Designing an antibody against V-type ATP synthase subunit F

The target is V-type ATP synthase subunit F from a Patescibacteria bacterium: MKTYHIAILGSKDAILGFKAIGVKPVSVTSKTEMLEKLEKLCDSGEYAVLLITEDFFAQGKDEVFELSKRPLPAIIPIPSHRGSEGLGQEKIKRIVEQAVGSDILDK

The starting antibody Fv, numbered sequentially along each chain (H: heavy, L: light; unprefixed residues are the target's): VH: EVQLVESGGGLVQPKGSLKLSCATSGFTFSDYAMHWVRQAPGKDLEWVARIRSKAKSYATYYAASVKDRITISRDDSQSMLYLEMNSLRSEDTAMYYCVRTLKKNDSGILAFWGQGTTLTVSS VL: EIQMTQTTSSLSASLGDRVTISCRASQDVLIFLNWYQQQPDGAVKLLIYYTKNLASGVPSRFSGSGSGTDYSLTITNLEQEDIATYFCQQDLNLPLTFGGGTKLEIK

The predicted pose of the binder on its target:
Amino acid sequence: MKTYHIAILGSKDAILGFKAIGVKPVSVTSKTEMLEKLEKLCDSGEYAVLLITEDFFAQGKDEVFELSKRPLPAIIPIPSHRGSEGLGQEKIKRIVEQAVGSDILDK
Amino acid sequence: EVQLVESGGGLVQPKGSLKLSCATSGFTFSDYAMHWVRQAPGKDLEWVARIRSKAKSYATYYAASVKDRITISRDDSQSMLYLEMNSLRSEDTAMYYCVRTLKKNDSGILAFWGQGTTLTVSS
Amino acid sequence: EIQMTQTTSSLSASLGDRVTISCRASQDVLIFLNWYQQQPDGAVKLLIYYTKNLASGVPSRFSGSGSGTDYSLTITNLEQEDIATYFCQQDLNLPLTFGGGTKLEIK
């Protein structure tokens, strides 16, 4: 059985907390960098889920949509919590589980 | 079948200029990003520059060590890659390789390498 | 930029041996780690891309492994044509960067 990884693309400050639950943080600073790394991650075949922070998702919506037509990976914008600055570990796990199933986080 | 042939190397004086060429064949040149990589005698491989495919608007990227002195360019109609170098320094002495990526449009997987052409900057 | 380190600059081995060449990145390269063989005449060939994938025409006695910052190239049943210098390279971030190389000699 192949083990898949999960990554999140976004600004460094927005994604650092995801490392604690086994999600690989991928720092990006521009739309161009985000799209280049997103395509590379998709092409690698090593990822089941790619999370993107909403600010970068919005910048590249059309290009992200084209990449999301693939059966894998699932490309998911991170839900916004405007009154809370961070997502708890359980909320992050639930987001991933809802997208791809509970066993994808198996280490 | 994929062929990459560099030319234009030689001996130049410091602060001189030189233009390297790479003739390519055996693939649809306009679909691929192209790179230059160099290696000083007895030293590490050093990435120099990338020019992206037509689909990526020919965007260029340069290593910091060569930025503002070197221009990567391509002519898709002739399947040619170029590296124009100005204000040459002794540390630019190296074998220069023309490189095609494995995948169309962009990657850092440097799959096909030419035989290289030597640039020597006299001291 | 990401610095790549190959601490072993040269290695001697006998025909038929198994050898392992190590490569360390200054930060997580997310499996985007490639291996190259450079012949004594200067010719360079891609061996392995994305940590473990053999390039076309590369014998199965070559294999790659690793994750995070630590990666390895393994050659089994060493043959005379394997006399070469081996470089690792990351392709997560520009500039692309190479290790210092490991020269393999047959004693």
């Amino acid at each position: 059985m192949k083990t898949y990884h999960i990554a999140i693309l976004g600004s460094k400050d927005a994604i650092l907390g995801f490392k604690a639950i086994g999600v690989k943080p991928v720092s990006v600073t521009s739309k161009t960098e985000m799209l280049e790394k997103l395509e590379k991650l998709c092409d690698s075949g090593e990822y089941a889920v790619l999370l993107i922070t909403e600010d970068f998702f919005a910048q590249g919506k059309d290009e992200v949509f084209e990449l999301s037509k693939r059966p894998l990976p699932a490309i998911i914008p991170i839900p916004s919590h405007r009154g809370s600055e961070g997502l708890g570990q359980e909320k992050i796990k639930r987001i991933v589980e809802q997208a791809v199933g509970s066993d994808i986080l198996d280490k | 079948e994929v062929q990459l042939v560099e030319s234009g190397g030689g001996l130049v004086q410091p602060k001189g200029s030189l233009k390297l060429s790479c003739a390519t064949s055996g693939f649809t040149f306009s679909d691929y990003a192209m790179h230059w990589v160099r290696q000083a005698p007895g030293k590490d491989l050093e990435w120099v520059a990338r020019i992206r495919s037509k689909a990526k608007s020919y965007a260029t990227y340069y290593a910091a060590s060569v930025k503002d002195r070197i221009t990567i360019s391509r002519d898709d109609s002739q399947s040619m890659l170029y590296l124009e170098m100005n204000s040459l320094r002794s540390e630019d002495t190296a074998m220069y390789y023309c490189v095609r990526t494995l995948k169309k449009n962009d990657s850092g997987i440097l799959a096909f390498w030419g035989q290289g052409t030597t640039l020597t900057v006299s001291s | 930029e990401i610095q790549m380190t190959q601490t072993t600059s040269s290695l001697s081995a006998s025909l038929g041996d198994r050898v392992t060449i190590s490569c360390r990145a200054s930060q997580d390269v997310l499996i985007f780690l490639n291996w190259y063989q450079q012949q004594p005449d200067g010719a360079v060939k891609l061996l392995i891309y994305y940590t473990k994938n053999l390039a076309s025409g590369v014998p199965s006695r070559f294999s790659g492994s690793g994750s995070g910052t630590d990666y390895s190239l393994t050659i089994t049943n060493l043959e005379q044509e394997d006399i070469a210098t081996y470089f690792c390279q990351q392709d997560l971030n520009l500039p692309l960067t190479f290790g210092g190389g490991t020269k393999l000699e047959i004693k």

All structures and binding effects here are computed predictions, not measurements.

Problem: The starting design is the first template. H:Lys103 hydrogen-bonds to the backbone of target Asp43, L:Asp28 forms a salt bridge with Lys24, and L:Tyr50 rests on Ser44. Do H:Lys103Tyr, L:Asp28Glu and L:Tyr50Thr together reduce predicted binding?

Solution: Yes, sharply. The mutant has no reliable pose, so no one edit can be blamed. The template stays.

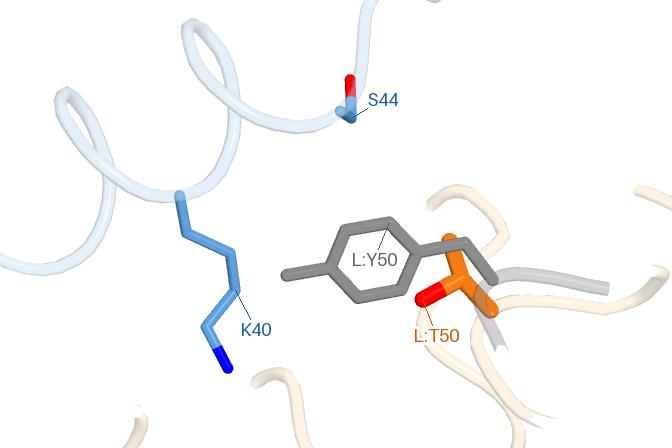
L:Tyr50Thr near target Lys40 and Ser44, with the old side chain gray, the new one orange and target residues blue. Throughout, dashed lines are the polar contacts of just the one model drawn; some don't hold up in repeat predictions, and the text doesn't count them.

Problem: L:Phe32 packs against target Lys40, Leu41 and Ser44. Is L:Phe32Lys likely to hurt the interaction?

Solution: Yes, badly, in the prediction. No dependable pose emerges, probably because a positive charge replaces a greasy ring beside Leu41 and the positive Lys40. The edit is dropped.

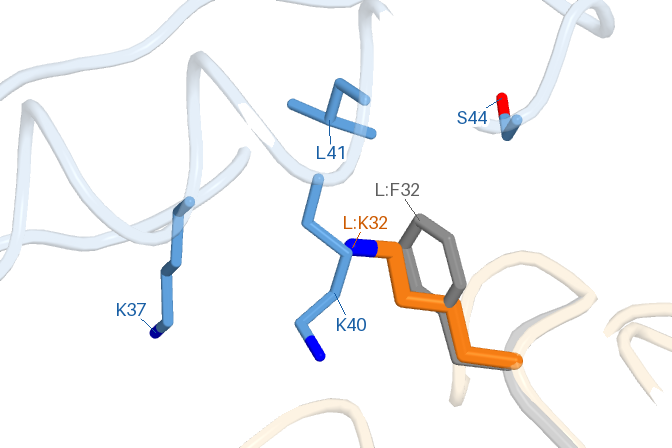
L:Phe32Lys, laid onto the template's pose, with target Lys37, Lys40, Leu41 and Ser44.

Problem: What would you expect L:Phe32Tyr, at that same contact, to do to binding?

Solution: Probably weaken it. Tyrosine still touches Lys40 and Leu41 but leaves Ser44, and the L:Asp28 bridge to Lys24 disappears. The added hydroxyl may fit poorly in this snug spot. Phenylalanine stays.

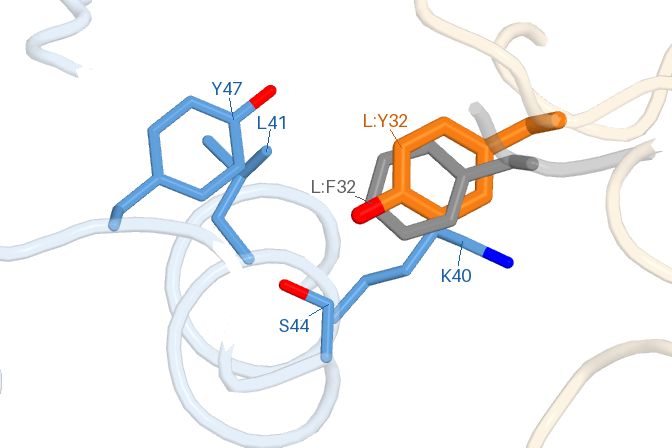
L:Phe32Tyr with target Lys40, Leu41, Ser44 and Tyr47.

Problem: L:Asp91 holds target Lys40 by a backbone hydrogen bond and a salt bridge. Does L:Asp91Asn reduce predicted binding?

Solution: No, it increases it. The hydrogen bond remains while the bridge goes. The contacts do not explain the gain, though burying the carboxylate may have cost more than the bridge repaid. This mutant becomes the template.

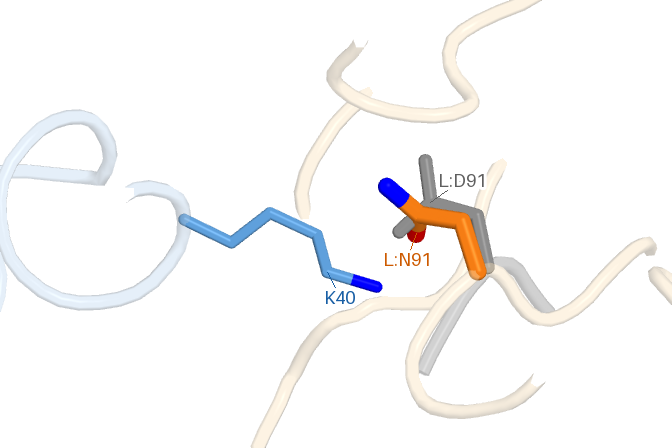
L:Asp91Asn with target Lys40.

Problem: L:Asp28 pairs with target Lys24, and L:Leu30 packs on Lys24 and Val26. Are L:Asp28Pro and L:Leu30Val likely to hurt the interaction?

Solution: Yes, a large loss is predicted, with no trustworthy pose. Proline removes the charge and constrains the loop, while valine has less reach; either could be responsible. Neither is kept.

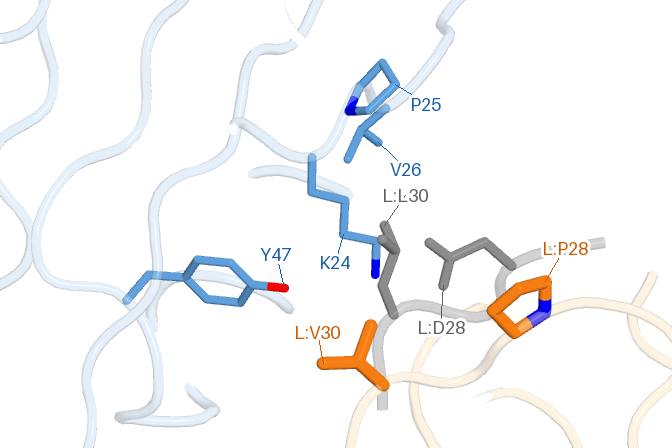
L:Asp28Pro and L:Leu30Val with target Lys24, Pro25, Val26 and Tyr47.

Problem: L:Tyr50 lies against target Ser44, and L:Asn91 has its backbone bond to Lys40. What would you expect from L:Tyr50Asn with L:Asn91Leu?

Solution: Probably little change. L:Asn50 only grazes Ser44 and H:Arg52 stops packing on Glu36, but L:Leu91 keeps the backbone bond, which seems indifferent to the side chain. The template stays.

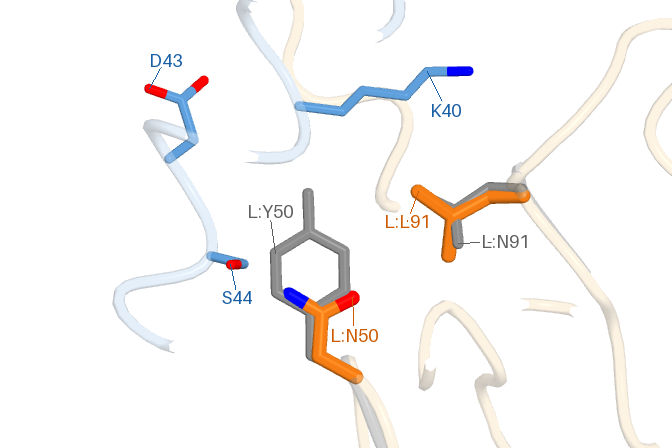
L:Tyr50Asn and L:Asn91Leu with target Lys40, Asp43 and Ser44.

Problem: H:Ser107 brushes target Lys40, L:Leu30 packs on Lys24 and Val26, and L:Ile31 on Glu46. Do H:Ser107Glu, L:Leu30His and L:Ile31Val reduce predicted binding?

Solution: No, they increase it. L:His30 packs on Lys24 and hydrogen-bonds to Tyr47 and the Pro25 backbone, L:Val31 still meets Glu46, and H:Glu107 sits near the like-charged Glu36. H:Lys103 gains a salt bridge with Asp43, H:Asn105 packs on Asp43, and H:Asp106 on Lys40. Lost are the bridges from H:Arg52 to Glu36 and L:Lys52 to Glu46, and L:Leu92's packing on Lys37. The new polar contacts may outweigh these costs, but credit cannot be divided. All three edits enter the template.

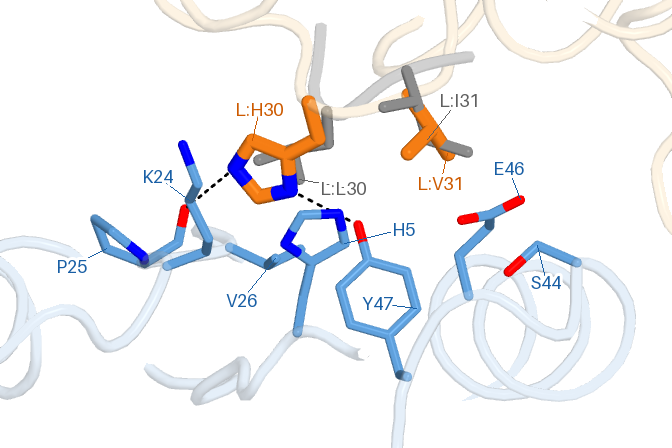
L:Leu30His and L:Ile31Val with target His5, Lys24, Pro25, Val26, Ser44, Glu46 and Tyr47.

Problem: L:Asn91 still makes its backbone bond to target Lys40. Is L:Asn91Gly likely to hurt the interaction?

Solution: No, it probably stays about the same. Glycine keeps the bond, again suggesting that the side chain contributes little, and H:Asp106 gains a bridge to Lys40. The template retains asparagine.

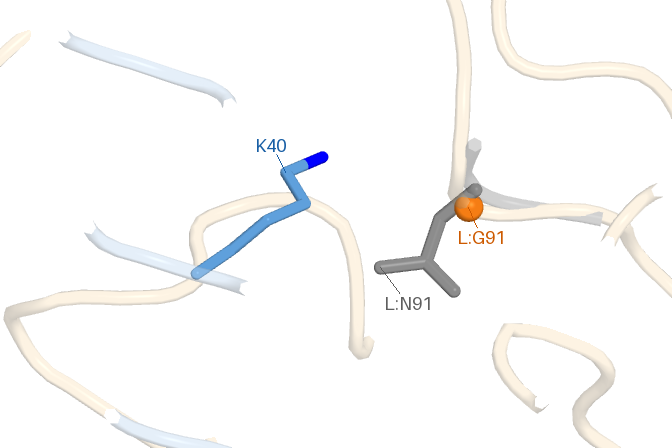
L:Asn91Gly with target Lys40.

Problem: H:Lys56 forms a salt bridge with target Glu39. What would you expect H:Lys56Asn to do?

Solution: Probably weaken binding greatly. Asparagine makes no lasting contact and L:His30 loses its bond to Tyr47, though H:Arg52 regains Glu36. A short, neutral side chain apparently cannot replace lysine's reach and charge. Lysine stays.

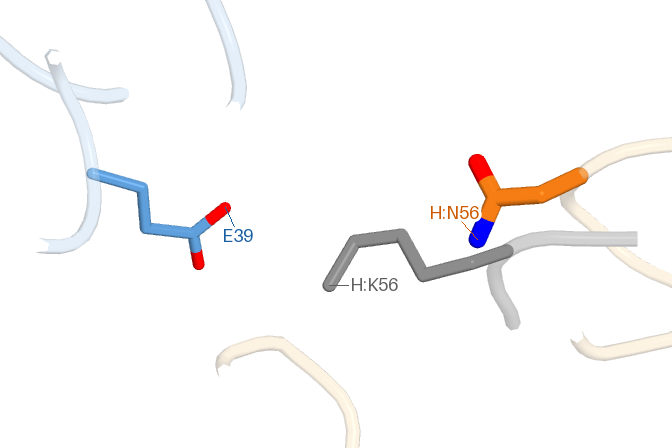
H:Lys56Asn with target Glu39.

Problem: H:Lys103 bridges to target Asp43, and L:Tyr50 packs on Ser44. Do H:Lys103Asp and L:Tyr50Ile reduce predicted binding?

Solution: Yes, severely, leaving no credible pose. Facing Asp43 with another acid is a plausible cause, but the isoleucine may share the blame. Both are discarded.

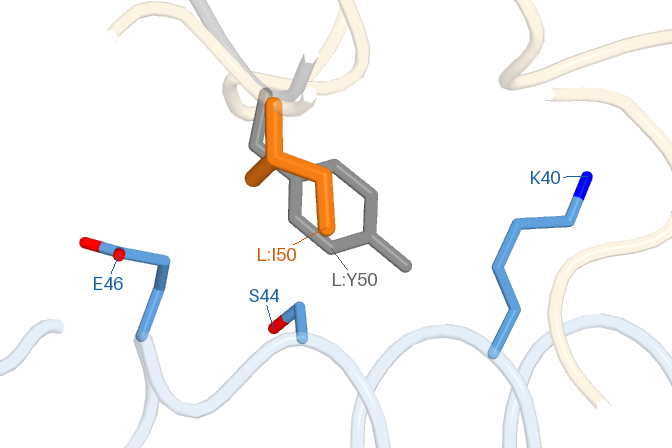
L:Tyr50Ile with target Lys40, Ser44 and Glu46.

Problem: H:Asn105 sits against target Glu39 and Asp43. Is H:Asn105Trp likely to hurt the interaction?

Solution: Yes, heavily, by prediction. The mutant cannot be placed with confidence; a bulky indole probably suits this acidic spot less than a small amide does. The template stays.

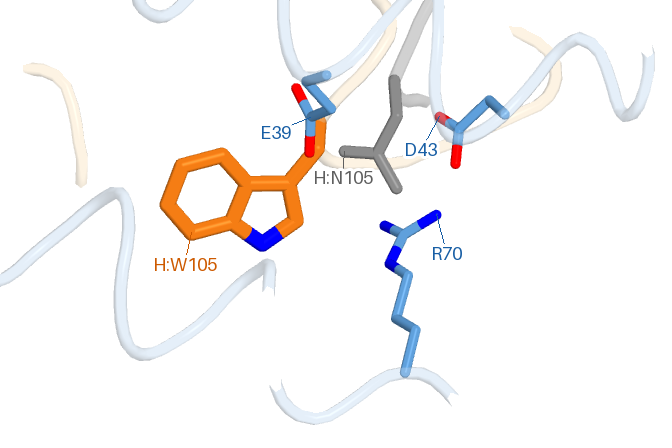
H:Asn105Trp with target Glu39, Asp43 and Arg70.

Problem: L:Asp28 pairs with target Lys24, and L:Leu92 makes a backbone hydrogen bond to Lys40. What would you expect from L:Asp28Asn with L:Leu92Met?

Solution: Probably much weaker binding. Methionine keeps the bond and adds packing on Val26 and Lys37, whereas L:Asn28 has no stable partner. The lost salt bridge is the likelier cause, though it is not tested alone. Neither edit is kept.

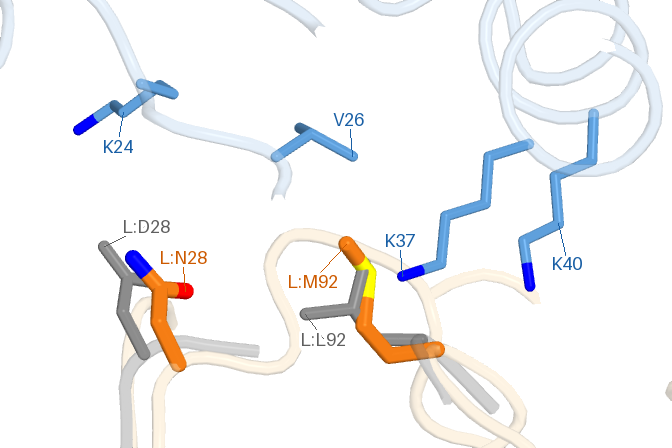
L:Asp28Asn and L:Leu92Met with target Lys24, Val26, Lys37 and Lys40.

Problem: Neither L:Thr51 nor L:Asn53 touches the target consistently. Do L:Thr51Ile and L:Asn53Lys reduce predicted binding?

Solution: No, they increase it. L:Lys53 forms a salt bridge with Glu46, which lost its earlier lysine partner, while L:Ile51 makes no regular contact. The bridge plausibly explains the gain, although the edits are not separated. Both join the template.

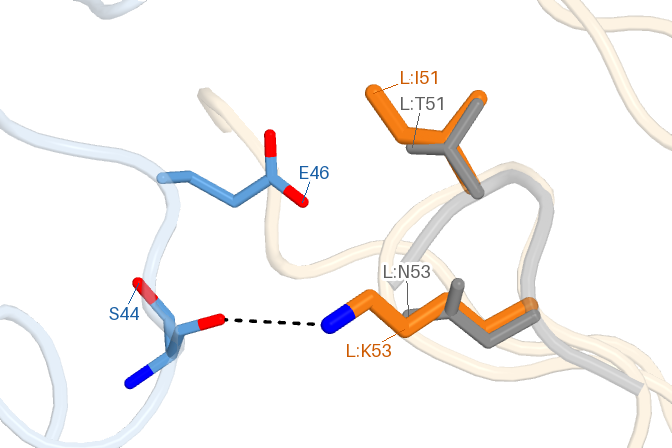
L:Thr51Ile and L:Asn53Lys with target Ser44 and Glu46.

Problem: L:Tyr50 rests on target Ser44, and L:Asn93 hydrogen-bonds to Lys37. Are L:Tyr50Arg and L:Asn93Ser likely to hurt the interaction?

Solution: Yes, the predicted drop is large. Serine keeps the Lys37 bond, and arginine packs on Ser44 and bonds to its backbone. H:Arg52 gains a bridge to Glu39, and L:Phe32 gains packing on Ser44 and Tyr47. However, H:Lys103 loses both links to Asp43 and H:Asn105 leaves Glu39, so displacement of this heavy-chain loop may be the cost. The template stays.

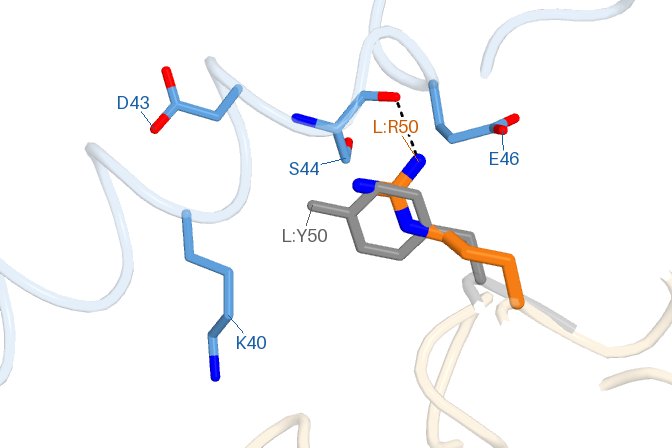
L:Tyr50Arg with target Lys40, Asp43, Ser44 and Glu46.

Problem: L:Leu92 has its backbone bond to target Lys40. What would you expect L:Leu92Arg to do?

Solution: Probably weaken binding drastically. No convincing pose is found, perhaps because arginine brings positive charge near Lys37 and Lys40. Leucine stays.

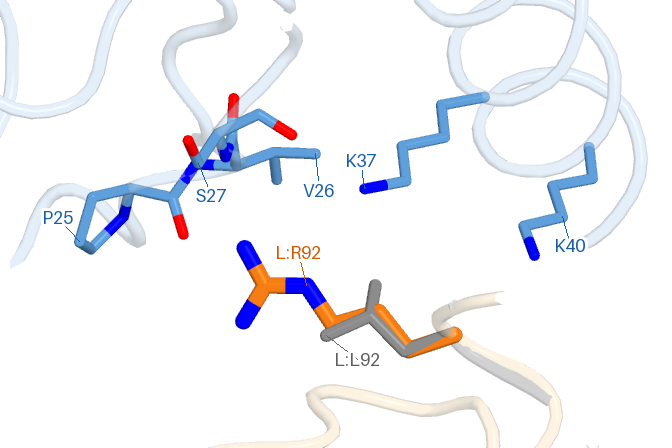
L:Leu92Arg, laid onto the template's pose, with target Pro25, Val26, Ser27, Lys37 and Lys40.

Problem: L:His30 packs on target Lys24 and hydrogen-bonds to the Pro25 backbone. Does L:His30Trp reduce predicted binding?

Solution: Yes, greatly. Tryptophan trades both contacts for packing on Val26. H:Asp106 gains a backbone bond to Asp43, but H:Lys103 loses its bridge there and H:Asn105 leaves Glu39. The larger ring may shift the whole antibody. Histidine stays.

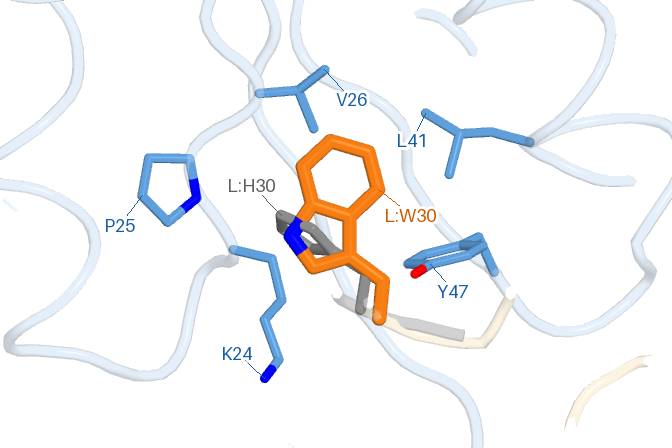
L:His30Trp with target Lys24, Pro25, Val26, Leu41 and Tyr47.

The best design carries H:Ser107Glu, L:Leu30His, L:Ile31Val, L:Thr51Ile, L:Asn53Lys and L:Asp91Asn. It has a confidently modelled interface and is predicted to bind far better than the start: VH: EVQLVESGGGLVQPKGSLKLSCATSGFTFSDYAMHWVRQAPGKDLEWVARIRSKAKSYATYYAASVKDRITISRDDSQSMLYLEMNSLRSEDTAMYYCVRTLKKNDEGILAFWGQGTTLTVSS VL: EIQMTQTTSSLSASLGDRVTISCRASQDVHVFLNWYQQQPDGAVKLLIYYIKKLASGVPSRFSGSGSGTDYSLTITNLEQEDIATYFCQQNLNLPLTFGGGTKLEIK

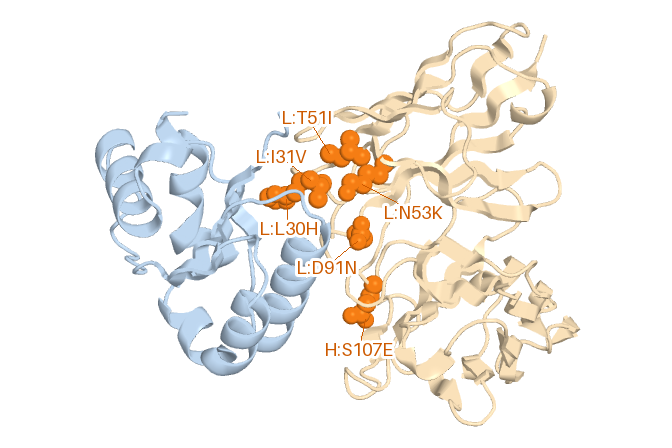
The whole final complex, with the target pale blue, the binder pale orange and side chains that differ from the start as orange spheres.

Against this target, the predictions favor matched charges around a nonpolar contact. Target Glu36, Glu39, Asp43 and Glu46 pair with H:Arg50, H:Lys56, H:Lys103 and L:Lys53, with the clearest evidence for H:Lys56. Target Lys24 pairs with L:Asp28, and every mutant altering that aspartate fares much worse, though always alongside other edits. Lys40 and Leu41 favor phenylalanine at L:32 over tyrosine or lysine. Lys40 also takes backbone bonds from L:91 and L:92, and L:91 does best uncharged, tolerating several sizes.

Modest polar side chains suit L:30 by the Pro25 backbone, L:93 by Lys37, and H:105 by Glu39 and Asp43. The predictions argue against tryptophan at L:30 or H:105, positive charge at L:32 or L:92, and new local contacts that come at the expense of the heavy chain's hold on Glu39 and Asp43.